# Reading a nanobody interface on a STAS domain, one change at a time

The target is a STAS domain-containing protein from Shewanella, and the binder is a nanobody, a single antibody domain of 117 residues. The site poses a mixed chemical problem. Part of it is a helical surface where greasy side chains sit among charged ones, and beside it runs a loop with an aromatic ring, an acid and a small polar residue. A binder has to cover the greasy patch without stranding its own polar groups there, and still satisfy the loop.

Everything here is computed, not measured: a structure prediction model supplies both the poses and the judgment of how well each variant holds the target. Whether any of these designs really binds is unknown.

Target sequence: MKFIPLAHHNAAMVVLPSQVIMSQTATLRMAIIRQLESGSHRLVMDLSQVEYIDSSGLSILISVLKKAKQLGGDVVLLSPTPGVRALIELTRLHQIFTLFENREAACEYICSPAAAKAS

Starting binder sequence: QVQLQESGGGLVQPGGSLRLSCAASGSVGSILIMGWYRQAPGKQRELVAAISDDGGTNYADSVKGRFTISRDNAKNTVYLQMNSLKPEDTAVYYCTALIGETMRVYWGQGTQVTVSS

Residues are numbered sequentially along each chain, so the nanobody numbers do not follow an antibody scheme.

In the starting pose, the binder's third loop (CDR3) does much of the work. Its V105 covers A86, L87 and L90 on the target helix, M103 sits against D54, S55 and L87, and R104 lies on Y52. From the first loop (CDR1), I33 meets L90 and T91. From the second (CDR2), N58 meets R92. The framework adds Y37, which hydrogen-bonds to E89.

Each variant below is built on the working design, the best found so far, and replaces it only if predicted to be better.

## 1. A50G/M103G

Entry for the A50G/M103G variant of this binder: predicted to be badly impaired, so the starting design stays the working design. In CDR2, A50 only grazes the target's L90, and G50 loses even that. In CDR3, M103 rests on D54, S55 and L87, whereas G103 makes only faint contact with I53, D54 and L87. T96 also loses its hold on L90. The likely reason is that glycine has no side chain to fill the space methionine occupied, though the two changes are not separated.

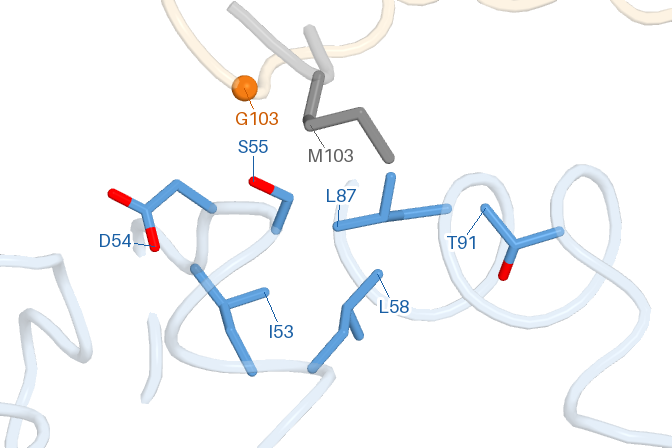
Close-up of M103G near target residues I53, D54, S55, L58, L87 and T91, with the old side chain in gray, the new one in orange and the target in blue. Throughout, dashed lines are the polar contacts of just the one model drawn; only those that persist from model to model count as bonds in the text.

## 2. T57Y/M103L

Regarding the target, the T57Y/M103L variant is predicted to be about as good a binder as the working design, which is therefore kept. T57, in CDR2, lightly brushes R92, and the larger Y57 does no more. In CDR3, L103 keeps the methionine's contacts with D54, S55 and L87 and adds L58. Leucine is also greasy and of similar bulk, which probably explains why the exchange costs little.

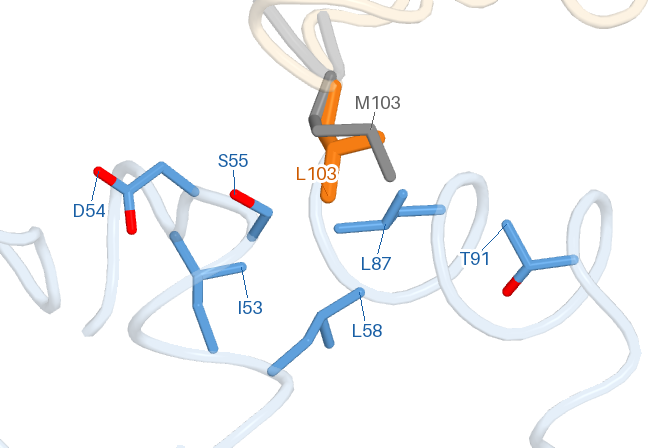
Close-up of M103L with target residues I53, D54, S55, L58, L87 and T91.

## 3. T102A/V105P

Under T102A/V105P, predicted affinity for the target goes down, and the working design is unchanged. Both positions are in CDR3. T102 hydrogen-bonds to Y52 through its backbone, and A102 does the same, so that contact survives the loss of the threonine side chain. V105 covers A86, L87 and L90, but P105 touches G83 and A86 instead. Losing both leucines from a greasy contact is a plausible cause of the drop.

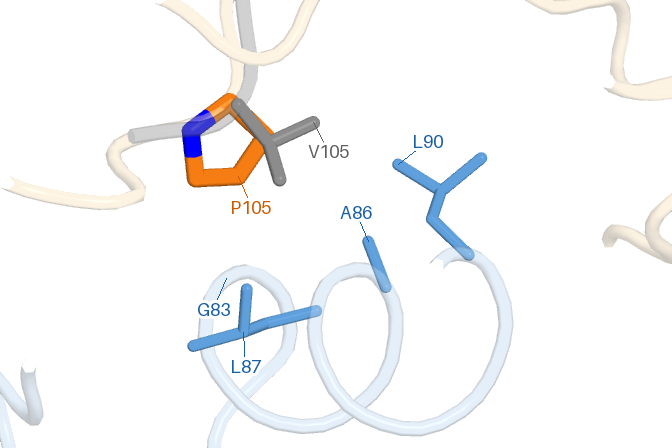
Close-up of V105P with target residues G83, A86, L87 and L90.

## 4. R104I/V105L

For the binder carrying R104I/V105L, association with the target is predicted to be strongly disfavored relative to the working design, which stands. These CDR3 neighbors have separate jobs: R104 lies against Y52, and V105 covers A86, L87 and L90. With both replaced, the model no longer settles on a trustworthy placement, so there are no new contacts to interpret. Isoleucine does remove the arginine's positive charge, but the result cannot be assigned to either change.

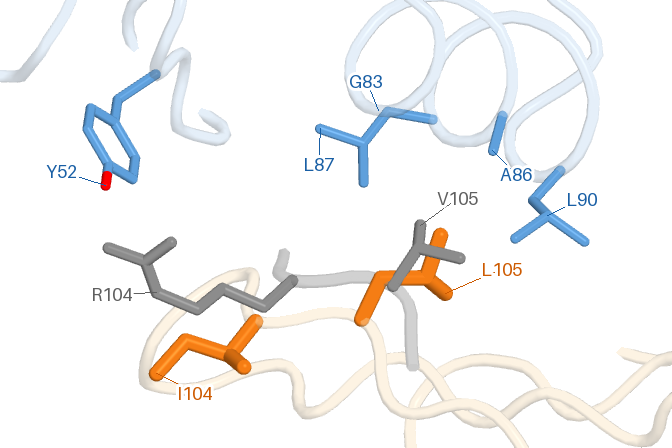
Close-up of V105L and R104I with target residues Y52, G83, A86, L87 and L90.

## 5. N58Q/T102I

The N58Q/T102I variant has a predicted affinity roughly matched to that of the working design, and it is not carried forward. N58, in CDR2, sits against R92. The longer Q58 keeps that contact, and its side chain also hydrogen-bonds to the backbone of E89 and L90. In CDR3, I102 preserves the backbone hydrogen bond to Y52. The contacts do not explain why the extra hydrogen bonds bring no predicted gain.

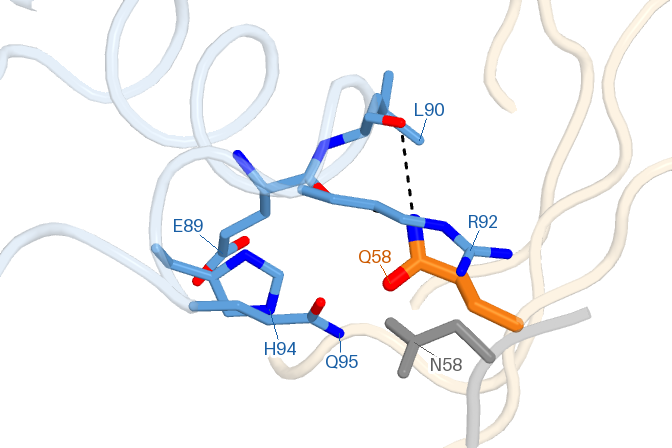
Close-up of N58Q with target residues E89, L90, R92, H94 and Q95.

## 6. I33N/T102M

Entry for the I33N/T102M variant: predicted to be an impaired binder, leaving the working design in place. I33, in CDR1, is a greasy side chain resting on L90 and T91. N33 still touches L90 and hydrogen-bonds to its backbone, but it gives up T91. Y37 loses its contact with L90, while N58 gains a hydrogen bond to Q95. M102 keeps the backbone bond to Y52. Putting a polar group where a greasy one met leucine may be what hurts.

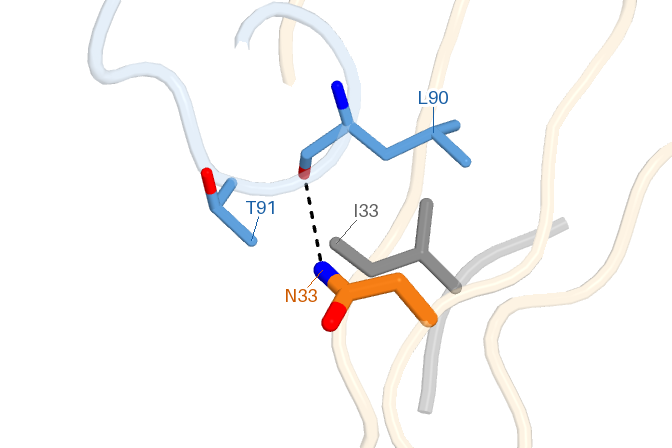
Close-up of I33N with target residues L90 and T91.

## 7. I33W/L98I

Regarding the target, the I33W/L98I variant is predicted to be a far worse binder than the working design, which remains as it was. I33 meets L90 and T91 from CDR1, and L98 meets L87 from CDR3. In the variant, neither new side chain has a position the model is sure of. Tryptophan is much larger than isoleucine and may not fit in the same space, but L98I changes alongside it, so the blame is shared.

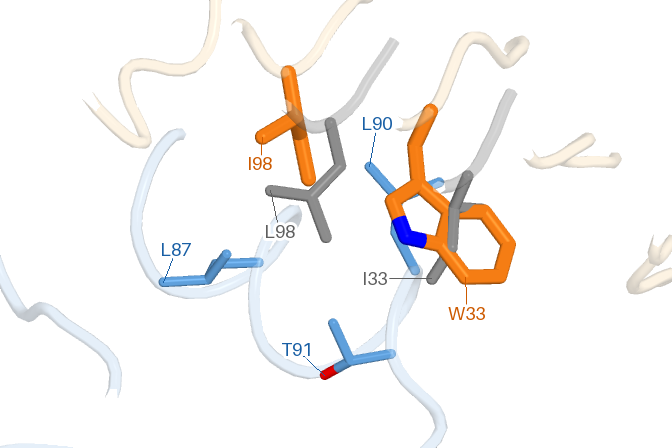
Close-up of L98I and I33W with target residues L87, L90 and T91.

## 8. V28T/N58D

Under V28T/N58D, predicted affinity for the target holds about steady, and the working design is kept. V28, in CDR1, has no lasting contact with the target, and neither does T28. In CDR2, N58 sits against R92; D58 stays there and adds a salt bridge, as expected when an acid meets an arginine. Why this brings no predicted benefit is not visible in the contacts.

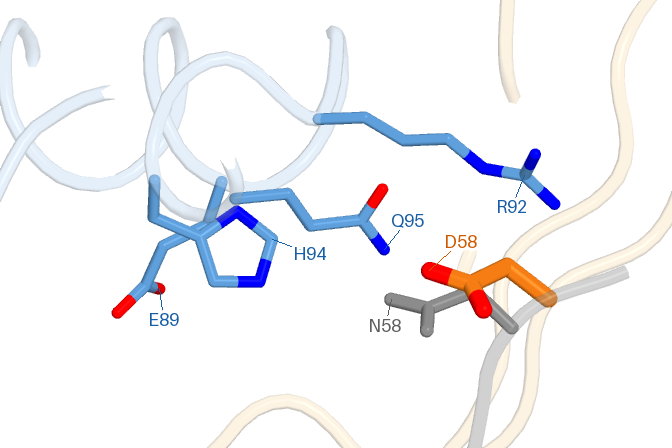
Close-up of N58D with target residues E89, R92, H94 and Q95.

## 9. T96D/L98W

For the binder carrying T96D/L98W, association with the target is predicted to be heavily disfavored, and the working design does not change. Both residues belong to CDR3 and face the helix, T96 against L90 and L98 against L87. After the changes, the model offers no reliable pose. A negative charge beside a leucine is unfavorable, and that may contribute, but the much bulkier W98 arrives at the same time and the two cannot be told apart.

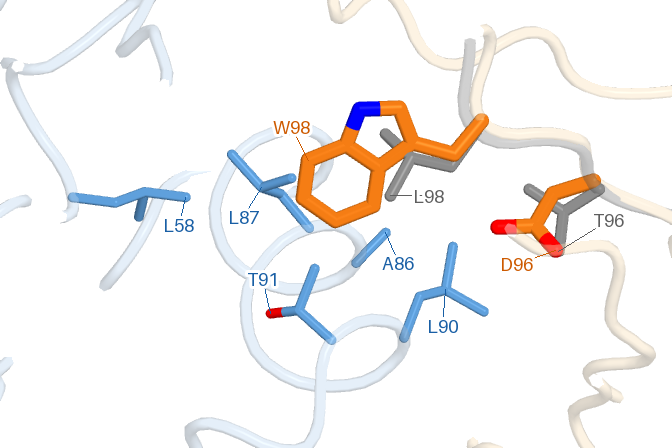
Close-up of L98W and T96D, with the variant laid onto the earlier design's pose, near target residues L58, A86, L87, L90 and T91.

## 10. T102L/R104G

The T102L/R104G variant has a predicted affinity below that of the working design, which is retained. L102 still makes the backbone hydrogen bond to Y52, as T102 did. R104, which lay on that same tyrosine, becomes a glycine with no steady contact to the target, and V105 loses A86. The simplest inference is that removing the arginine side chain leaves Y52 less well covered.

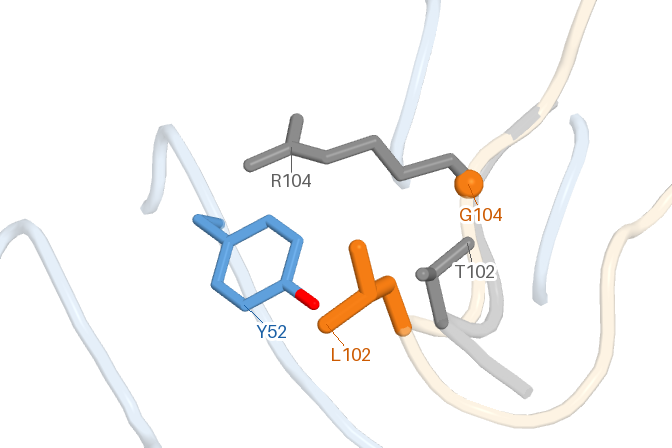
Close-up of T102L and R104G with target residue Y52.

## 11. T96L/R104H

Entry for the T96L/R104H variant: predicted to be a severely impaired binder, so the working design carries on. H104 remains against Y52, as R104 was. T96 rested on L90, while L96 makes only slight contact with A86 and L90. The damage spreads: I33 loses T91, Y37 loses L90 and N58 loses R92, against one new hydrogen bond from the binder's Q44 to the target's E101. The bulkier leucine may disturb the fit, but the pairing with R104H leaves that open.

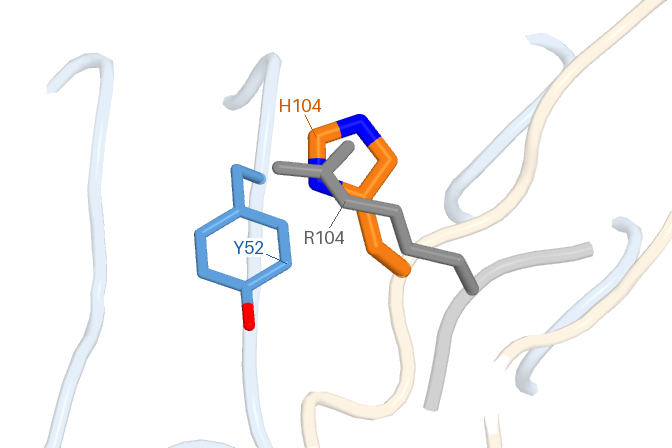
Close-up of R104H with target residue Y52.

## 12. T102Q/V105W

Regarding the target, the T102Q/V105W variant is predicted to be a much worse binder than the working design, which stays. T102 supplies the backbone hydrogen bond to Y52, and V105 covers A86, L87 and L90. With Q102 and W105 the model finds no dependable arrangement. Tryptophan is far larger than valine, so crowding against the helix is a reasonable suspicion, though not one this pair can prove.

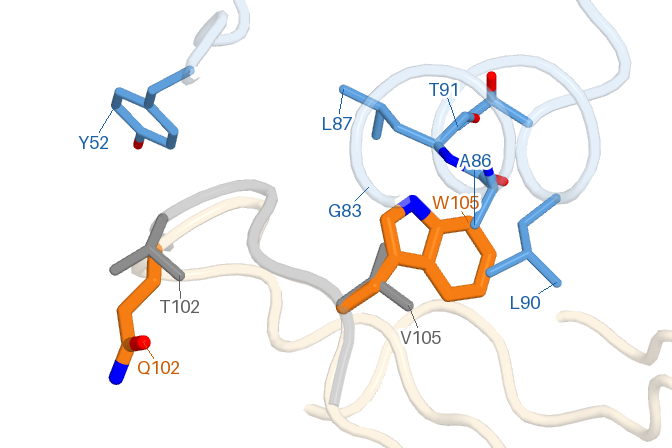
Close-up of V105W and T102Q, with the variant laid onto the earlier design's pose, near target residues Y52, G83, A86, L87, L90 and T91.

## 13. L98V/E101F

Under L98V/E101F, predicted affinity for the target goes up, and this variant becomes the working design. L98 rested on L87; the smaller V98 rests on L90 instead. E101 had no lasting contact with the target, whereas F101 packs against M22 and hydrogen-bonds to S55 through its backbone, including a bond to the serine's own backbone. M103 also gains L58, while V105 loses A86 and L90. Exchanging an idle charge for a greasy ring that finds a methionine probably helps, but the share owed to L98V is unknown.

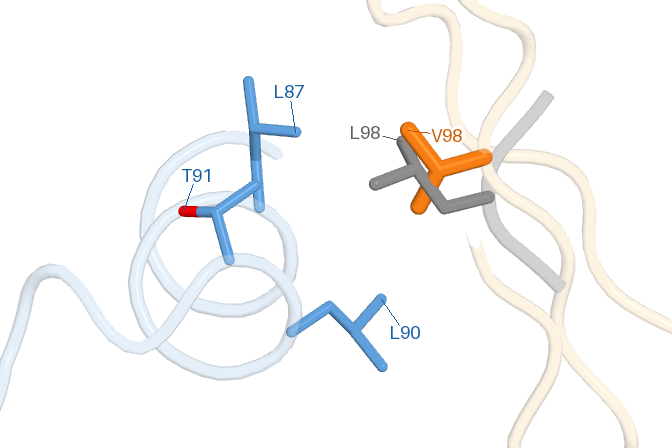
Close-up of L98V with target residues L87, L90 and T91.

## 14. F101L/M103T

For the binder carrying F101L/M103T, association with the target is predicted to be strongly disfavored relative to the working design, which keeps F101 and M103. L101 loses M22 and both hydrogen bonds to S55, touching that serine only lightly. T103 stays on S55 and L87 and its side chain hydrogen-bonds to the backbone of I53, but it gives up D54 and L58. Both new side chains are smaller than the old, which likely leaves the loop less well covered.

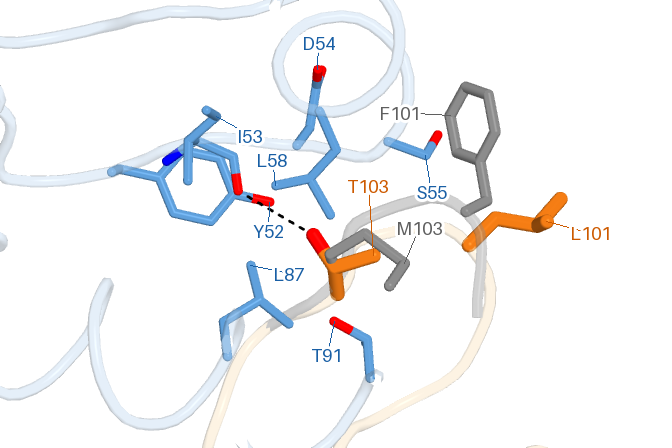
Close-up of M103T and F101L with target residues Y52, I53, D54, S55, L58, L87 and T91.

## 15. V98M/T102M

The V98M/T102M variant has a predicted affinity far below that of the working design, which is unchanged. M98 moves from L90 to T91, and V105 takes up contact with L90. M102 keeps the backbone hydrogen bond to Y52. Elsewhere F101 loses M22 and its backbone-to-backbone bond with S55, and M103 loses D54. The longer methionine at 98 may push the loop out of place, but the two changes are not resolved.

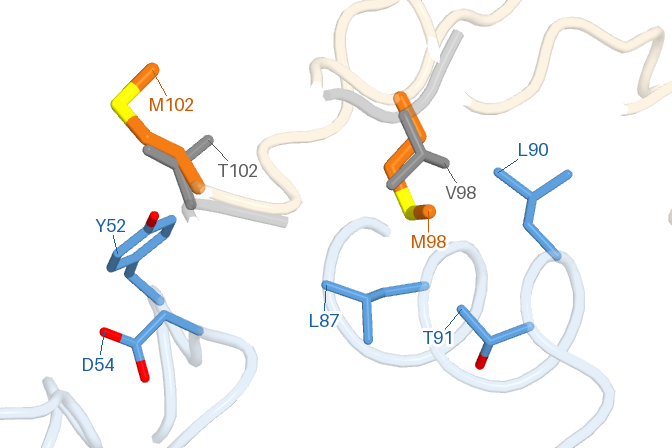
Close-up of T102M and V98M with target residues Y52, D54, L87, L90 and T91.

## 16. T96W/T102W

Entry for the T96W/T102W variant: predicted to be a profoundly impaired binder, and the working design holds. T96 is a small residue against L90, and T102 bonds to Y52 through its backbone. Replacing both with tryptophan leaves the model without a convincing pose. Two large rings in one short loop are probably more than the space allows, though either might be enough to cause the failure.

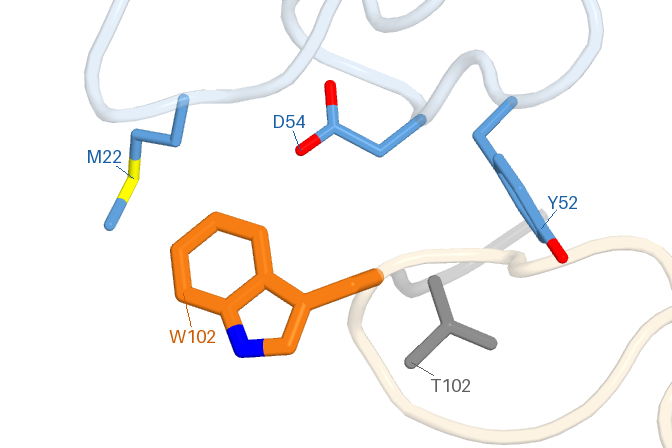
Close-up of T102W with target residues M22, Y52 and D54.

## 17. G100R/V105I

Regarding the target, the G100R/V105I variant is predicted to be a better binder than the working design, and it takes over that role. G100 has no steady contact with the target, and neither does R100. V105 had been left with L87 alone; I105 covers A86, L87 and L90. Isoleucine's extra bulk on a greasy patch is the likelier source of the gain, although an indirect effect of R100 cannot be excluded.

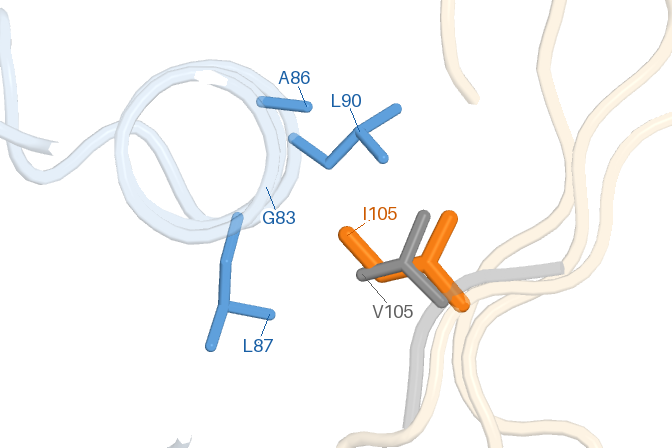
Close-up of V105I with target residues G83, A86, L87 and L90.

## The final design

The last working design is the overall best, and it is predicted to be far better than the start. It carries L98V, E101F, G100R and V105I.

Final binder sequence: QVQLQESGGGLVQPGGSLRLSCAASGSVGSILIMGWYRQAPGKQRELVAAISDDGGTNYADSVKGRFTISRDNAKNTVYLQMNSLKPEDTAVYYCTAVIRFTMRIYWGQGTQVTVSS

Its modelled interface is confident. I105 covers A86, L87 and L90, while V98 and T96 rest on L90. M103 spans D54, S55, L58 and L87. F101 keeps its backbone hydrogen bonds to S55, though its contact with M22 is no longer among the steady ones.

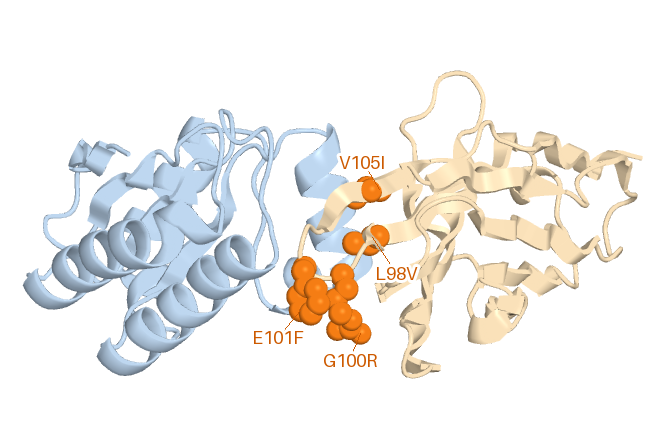
The whole final complex, with the target in pale blue, the binder in pale orange and the side chains that differ from the start as orange spheres.

## What this target wants from a binder

The predictions favor a greasy CDR3 fitted closely to the helix. Position 105, facing A86, L87 and L90, is the center of it. Valine serves and isoleucine appears to serve better, while proline, leucine and tryptophan all appear in variants that lose. Leucine is as greasy as isoleucine, so shape may matter as well as greasiness, but it was tried only beside R104I.

Position 103 wants a medium-sized greasy side chain to span D54, S55 and L87. Methionine and leucine are both accepted; glycine and threonine appear only in losing pairs. Position 101 seems to suit phenylalanine better than glutamate or leucine, always with a second change in play.

Position 98 is sensitive. Valine is in the improved design, while isoleucine, tryptophan and methionine each appear in heavy losses with a partner change. At 96, the small threonine against L90 is best left alone: aspartate, leucine and tryptophan all come with large losses. At 33, isoleucine suits L90 and T91 better than asparagine or tryptophan seems to.

Toward the loop, arginine at 104 is the safe choice against Y52. Isoleucine, glycine and histidine all accompany losses, even though histidine keeps the contact. Position 102 reaches Y52 through its backbone, so its side chain matters less: isoleucine is tolerated, though glutamine and tryptophan appear in failed pairs. Position 58, beside R92, accepts asparagine, glutamine or aspartate about equally, so an added hydrogen bond or salt bridge there should not be counted on for a gain.

What to avoid, then, is charge or excess bulk against the helix leucines, and glycine where a side chain is covering the target. Since every variant changed two positions at once, these are leanings drawn from predictions, and single changes would be the way to test them.